# Designing a minibinder against YesJ

How does a small helical protein meet a surface that mixes aromatic rings, exposed backbone and charges of both signs? Covering a ring can be favorable, but every polar group buried along with it needs a partner to replace water. That is the problem posed by this site on YesJ, an N-acetyltransferase from Bacillales. All structures and binding changes here are computed predictions, not observations.

Target sequence: MDYQILKPTIAEHIEVAVAEPKDADEIMDLLIEIAEWFRSRGSKQWAALLEGRDDHKTAEVIHSRRVFIFKDGEEIAGMVILLDRPSPWDIRLWGEDRAYEGDGTIYVHRLAVKRKYAGRGLGRNILNWCSSGIRFPGKHCLRLDCVGYNETLKSFYMQNGFTYLGDEHGYSLFTKELE

Starting binder: STPAQNVLAQFKHGFFRSKEEAEDALDYMKKDPKLIEEFKKNEGQFKKYLPEFFTEEEVEKIVKSFKKA

The predicted pose of the binder on its target:
């Protein structure tokens, strides 16, 4: 049996849906908008998207029903990717002894909030939904990572119930036990 | 690990998602005099791994930019 969505909303008027191929263009526009915003502020975060490269292969992940969108009416306000198998990146980062099929873990990637919705706590609401709003059979923890020099993201994860596990290859590793 | 130790580890291990991520790490280092000094102290290590993502000309410009900082 596949996952079950337990909480259909993350905030008043913000509903959860599973992304479908028809949502791909709007999702990519949202991600590109964020990358453009970073660029306008002198940052190269997500700049590969501006060059037509998507490290997370979002369109392919949409097909596997592992992209989740958070909608305000018809508008996509945010998204997250939840993988019930480690990606090639996860395997490289965590190592094959910790990241493998059947490791009991959900890997969280591409948590994004549309710029229009920034500053409203939606990122926290999405992250909390990942831990309690959805259930994958046989999964007992969440994992995520960020570049180790991003103190803001590290603080954000720890404030939201994640345990810092240390650094590997210059990335900080985090986990959260599921109830 | 400190922010500087993490950035050095990224380069030492050649562990980046993209060239743009490597550029972002370098830009991060330029914002802090302590990190600029760490680059200078470890210039040899940076020059060993920078060519994975940057041309020889780009590497020369990067090194020069840290010496002027």
């Amino acid at each position: 049996m596949d996952y079950q969505i337990l909480k259909p909303t993350i905030a008043e008027h913000i509903e959860v849906a599973v992304a479908e191929p028809k949502d791909a263009d709007e999702i990519m526009d949202l991600l590109i908008e964020i990358a453009e915003w970073f660029r306008s502020r002198g940052s190269k975060q997500w700049a590969a998207l501006l060059e037509g490269r998507d490290d997370h292969k979002t369109a392919e992940v949409i097909h596997s029903r592992r992209v989740f969108i958070f909608k305000d009416g018809e508008e996509i306000a945010g998204m997250v990717i939840l993988l019930d198998r480690p990606s090639p990146w996860d395997i490289r980062l965590w190592g094959e002894d910790r990241a493998y099929e059947g490791d009991g873990t959900i890997y969280v990637h591409r948590l994004a909030v549309k710029r229009k919705y920034a500053g409203r706590g939606l990122g926290r609401n999405i992250l909390n939904w990942c831990s309690s709003g959805i259930r994958f059979p046989g999964k007992h923890c969440l994992r995520l990572d960020c570049v180790g020099y991003n103190e803001t993201l590290k603080s954000f994860y720890m404030q939201n119930g994640f345990t810092y596990l240390g650094d590997e290859h210059g990335y900080s590793l985090f986990t959260k036990e599921l109830e | 690990s400190t922010p500087a130790q993490n950035v050095l580890a990224q380069f030492k291990h050649g562990f980046f998602r993209s060239k743009e991520e490597a550029e972002d790490a370098l830009d991060y280092m330029k914002k802090d005099p302590k990190l600029i000094e760490e680059f200078k102290k470890n210039e040899g290590q940076f020059k060993k791994y920078l060519p994975e993502f940057f041309t020889e000309e780009e590497v020369e410009k990067i090194v020069k930019s840290f010496k002027k900082a």

Each design is made from and compared with the reference, the best design so far, initially the starting binder.

## The aromatic face

Does Q10I+F15I improve the fit to the target? No, predicted binding worsens greatly. In binder helix 1, I10 adds packing against target Y149 but cannot keep glutamine's hydrogen bond to Y171. In the following loop, I15 misses target L93 and Y171, which phenylalanine reaches. Either loss could matter.

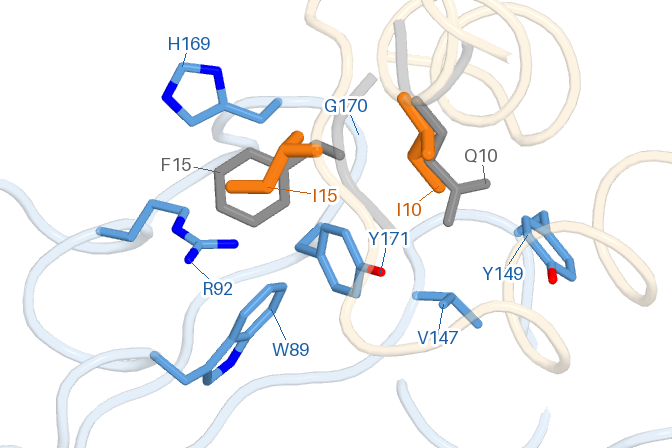
Q10I+F15I near target W89, R92, Y149 and Y171, with old side chains gray, new ones orange and target residues blue. Dashes in these pictures mark polar contacts in a single prediction; the text follows the consensus of the predictions, so the two can differ.

## Helix 2 and its polar partners

Does E20R+D27S gain or lose affinity? It loses heavily in the prediction. In the reference, these helix 2 acids form salt bridges, E20 with target R53 and D27 with target K44. Removing both is a plausible cause, though the design cannot be placed reliably enough to read new contacts.

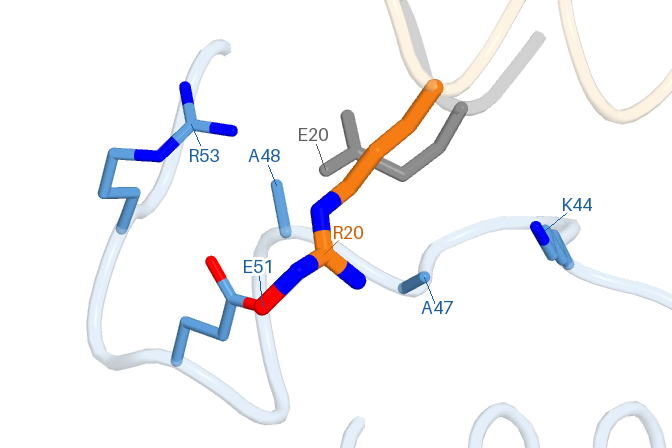
E20R near target K44, E51 and R53.

Is E20R+Y28H enhancing, neutral or detrimental? Strongly detrimental to predicted affinity. The acid facing target R53 again turns positive, while binder Y28, which rests against target Y149, becomes a smaller ring. Charge repulsion may contribute, but the binding geometry is uncertain.

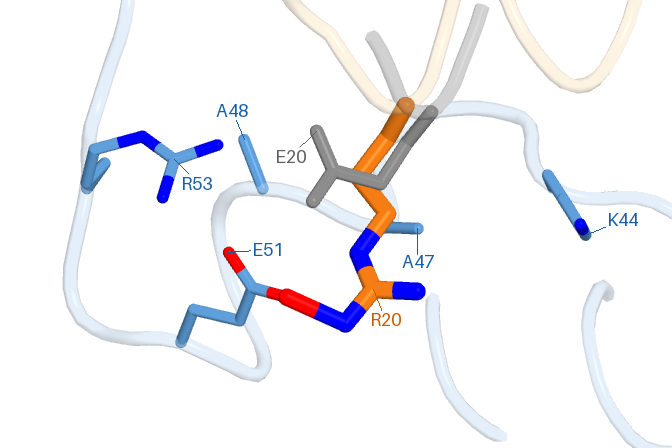
E20R beside target A47, A48 and R53.

Does E20S+D24Q make the surfaces more complementary? No, modelled binding worsens. Binder S20 only grazes the target and has no bridge to its R53. Binder D24 hydrogen-bonds to target S43, Y149 and the K44 backbone; glutamine trades these for the Q45 backbone, apparently too little compensation.

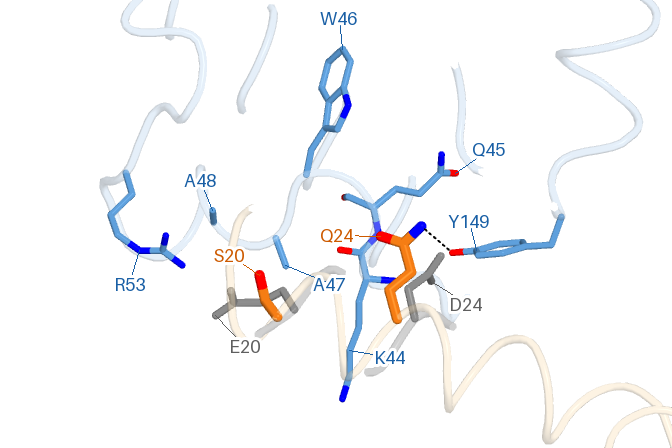
E20S+D24Q with target K44, Q45, R53 and Y149.

Is affinity gained or lost with V7A+D24R? Much is predicted to be lost. Alanine shortens a helix 1 side chain lying against target Y149, and arginine puts a positive charge where binder D24 meets target K44. Both look unfavorable, but no dependable arrangement emerges to confirm either explanation.

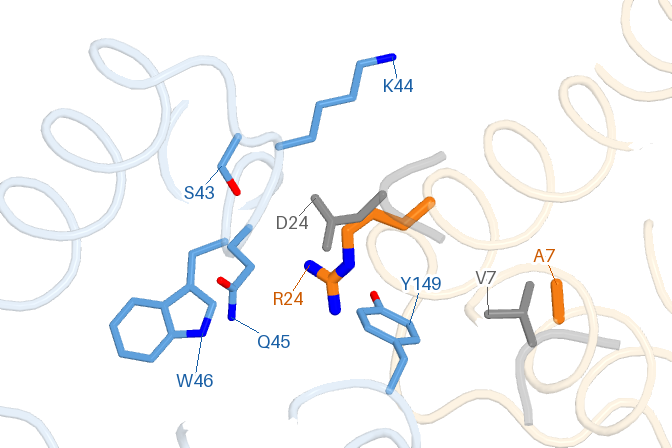
V7A+D24R near target S43, K44 and Y149.

How would you classify A9I+E21R? As very detrimental to computed binding. Binder A9 merely brushes target H169 and G170, whereas binder E21 hydrogen-bonds to target Y171. Losing that bond or adding bulk could be responsible; the new contacts remain unresolved.

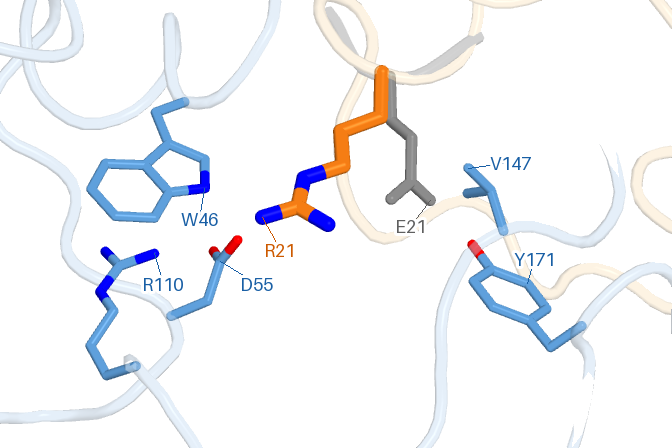
E21R laid onto the reference pose, near target W46, D55, R110 and Y171.

Does Q10M+D24E improve complementarity? Yes, predicted binding improves. Binder M10 gives up the hydrogen bond to target Y171 but extends its packing to V147 and Y149, suggesting that a flexible nonpolar chain suits this patch. Binder E24 keeps the bonds to target S43 and the K44 backbone, loses that to Y149 and reaches Q45. Neither substitution is isolated, and both enter the new reference.

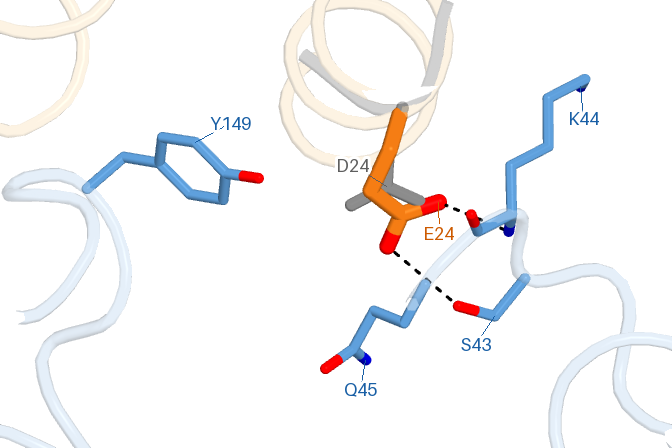
D24E with target S43, K44, Q45 and Y149.

Does E20D+E24D raise or lower affinity? It sharply lowers predicted affinity. Both acids shorten. Binder D24 retains the glutamate's hydrogen bonds but leaves target Q45, while binder D20 loses the bridge to target R53 and approaches the like-charged E51. Preserving a charge need not preserve its partner.

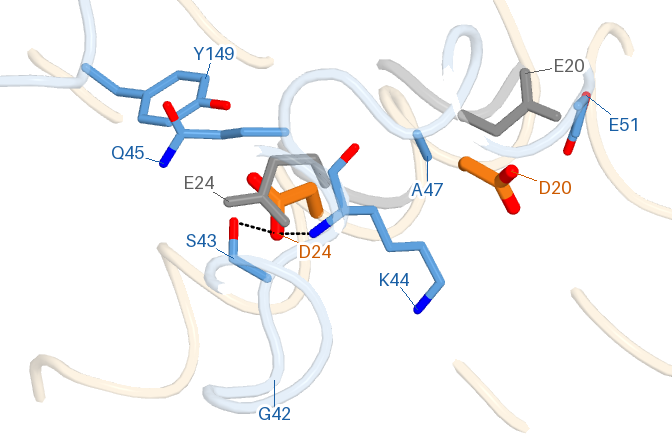
E20D+E24D near target S43, K44, A47 and E51.

Does E24F+A25D help, hurt or change nothing? It hurts modelled binding badly. Phenylalanine cannot make glutamate's hydrogen bonds to target S43 and K44, and aspartate puts a charge where binder A25 touches target Y149. Unpartnered polar groups may be the cost, although the binder's placement is unreliable.

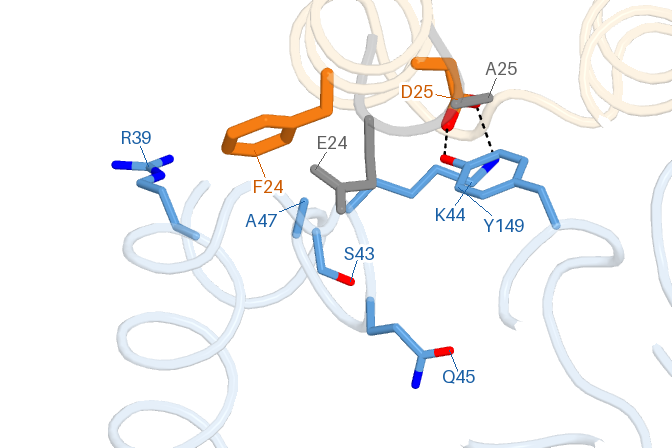
E24F+A25D with target S43, K44 and Y149.

Does V7M+E24L give a better match? No, predicted binding is far weaker. Binder M7 touches target Y149 just as valine does. Binder L24 still lies against target K44 and Q45 but forfeits the hydrogen bonds to S43 and the K44 backbone, a possible cost in this pairing.

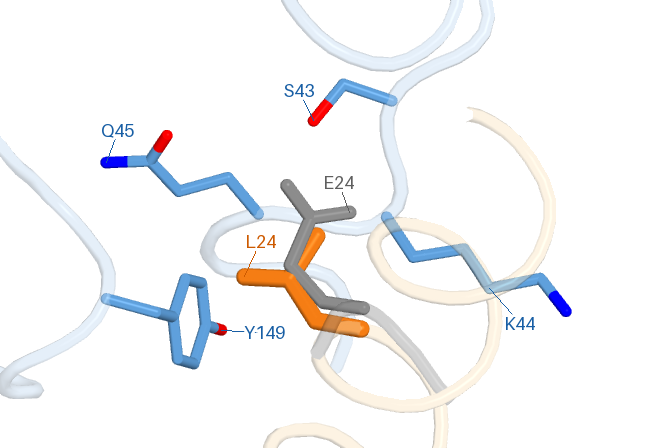
E24L beside target S43, K44 and Q45.

## The binder loop and the helix flanks

Does S1Q+F15T gain or lose affinity? It loses predicted affinity. At the binder's N terminus, Q1 drops a hydrogen bond to target D167. Binder T15 makes new hydrogen bonds to target H169 and Y171 but abandons W89, R92 and L93, so polar contacts may be a poor replacement for the ring. Binder E20 also loses its salt bridge.

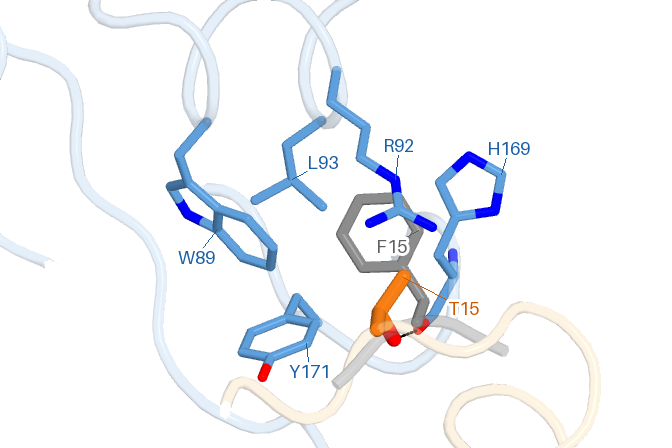
F15T among target W89, R92, L93, H169 and Y171.

Is Q5E+E24D enhancing, neutral or detrimental? Enhancing, by the prediction. Back as aspartate, binder residue 24 exchanges its hydrogen bond to target S43 for one to Y149. The backbones of binder A25 and R17 gain bonds to target Y149 and Y171, respectively. Position 5, in helix 1, has no lasting target contact before or after, so contacts cannot explain any part it plays. This becomes the reference, carrying E5, M10 and D24.

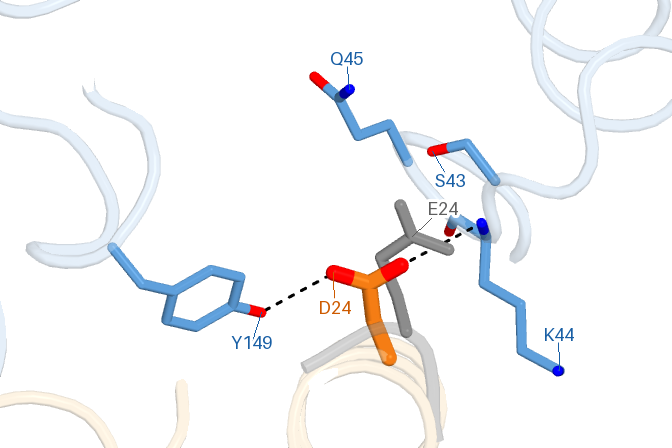
E24D with target S43, K44 and Y149.

Does A9T+A25V improve the fit? No, computed binding worsens. Binder T9 now rests against target H169 and G170, and binder V25 still touches target Y149. However, binder residues 24 and 25 lose their hydrogen bonds to that tyrosine, and binder H13 loses packing against target H169. The branched side chains may displace their neighbors.

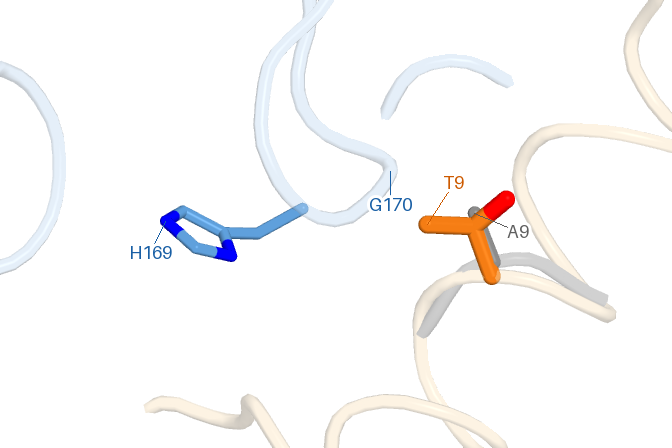
A9T beside target H169 and G170.

## The start of helix 2

Is affinity gained or lost with E20D+E43S? Neither; predicted affinity is about the same. Binder D20 loses target R53 and nears the negative D55, but hydrogen-bonds to the target backbone at W46 and A47. These bonds, absent in E20D+E24D, may compensate. Binder position 43, in helix 3, makes no steady contact either way. The reference stays.

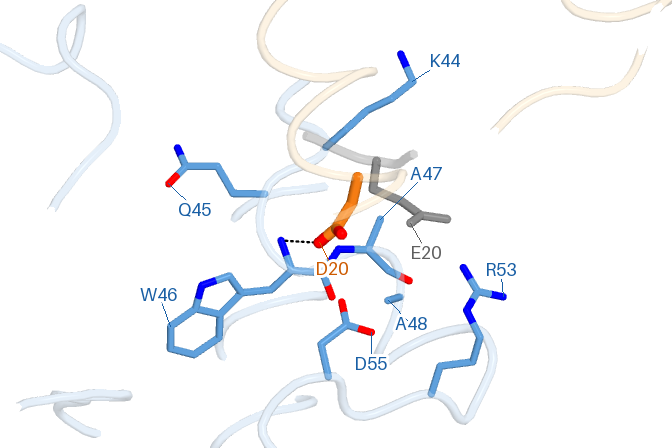
E20D near target W46, A47, R53 and D55.

How would you classify E20Q+D24L? As roughly neutral for modelled binding. Binder Q20 replaces the salt bridge with hydrogen bonds to the target backbone at K44 and A48. Binder L24 loses its hydrogen bonds but lies against target K44 and Q45, and binder S18 gains a bond to target D55. Gains seem to balance losses, so neither acid is indispensable. The reference is unchanged.

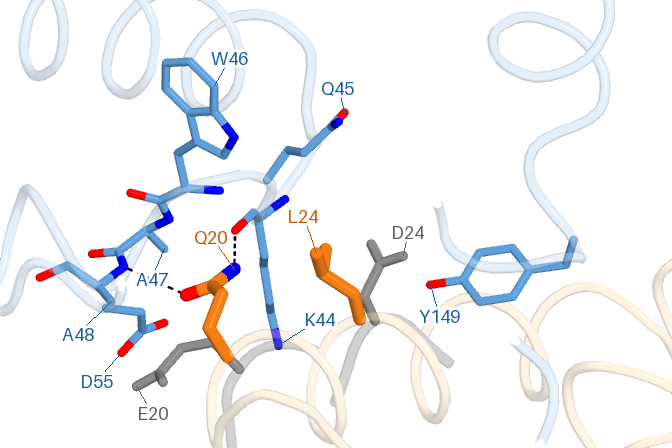
E20Q+D24L with target K44, Q45, A48 and Y149.

Does S18E+E20K improve complementarity? No, predicted binding falls steeply. Binder K20 swaps the bridge to target R53 for one to E51, but binder E18, in the loop, brings a negative charge near target D55, which serine only skims. Binder D24 and A25 also lose their hydrogen bonds to target Y149. The new bridge apparently cannot cover these costs.

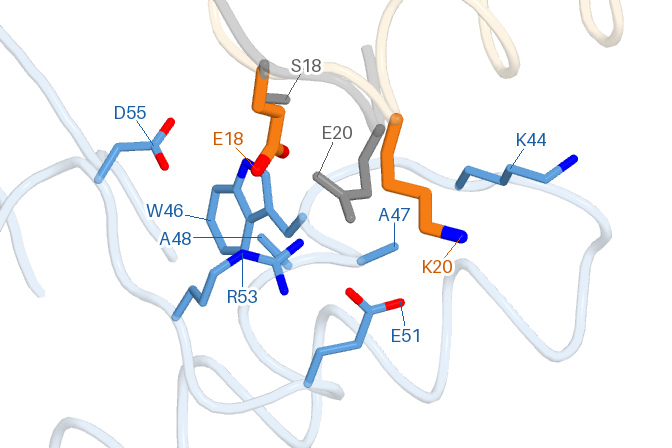
S18E+E20K near target A48, E51, R53 and D55.

## The whole interface

The best design differs from the start by Q5E+Q10M and is predicted to bind far better.

Final binder: STPAENVLAMFKHGFFRSKEEAEDALDYMKKDPKLIEEFKKNEGQFKKYLPEFFTEEEVEKIVKSFKKA

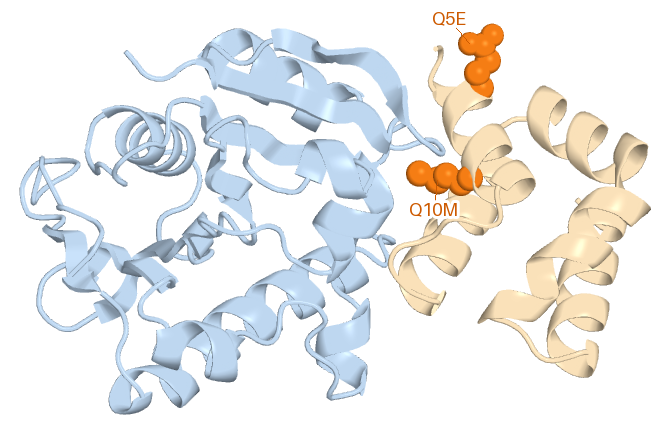
The final complex, with the target pale blue, the binder pale orange and the Q5E and Q10M side chains as orange spheres.

What, then, does YesJ want? The predictions favor broad packing over its aromatic face: flexible, nonpolar methionine at binder position 10 against target V147, Y149 and Y171, and a ring at 15 reaching target W89, R92 and L93. They favor small alanines at 9 and 25, with polar S1 and N6 retained opposite target D167.

Along helix 2, they favor hydrogen-bonding side chains of suitable reach: glutamate at 20 for target R53, glutamate at 21 for target Y171, and aspartates at 24 and 27 around target K44. Alternatives at 20 and 24 seem tolerable when other hydrogen bonds compensate. Since the substitutions come in pairs, these preferences are inferences, but the predictions argue against shrinking the ring at 15, placing acids at 18 or 25, and putting positive charges at 20, 21 or 24.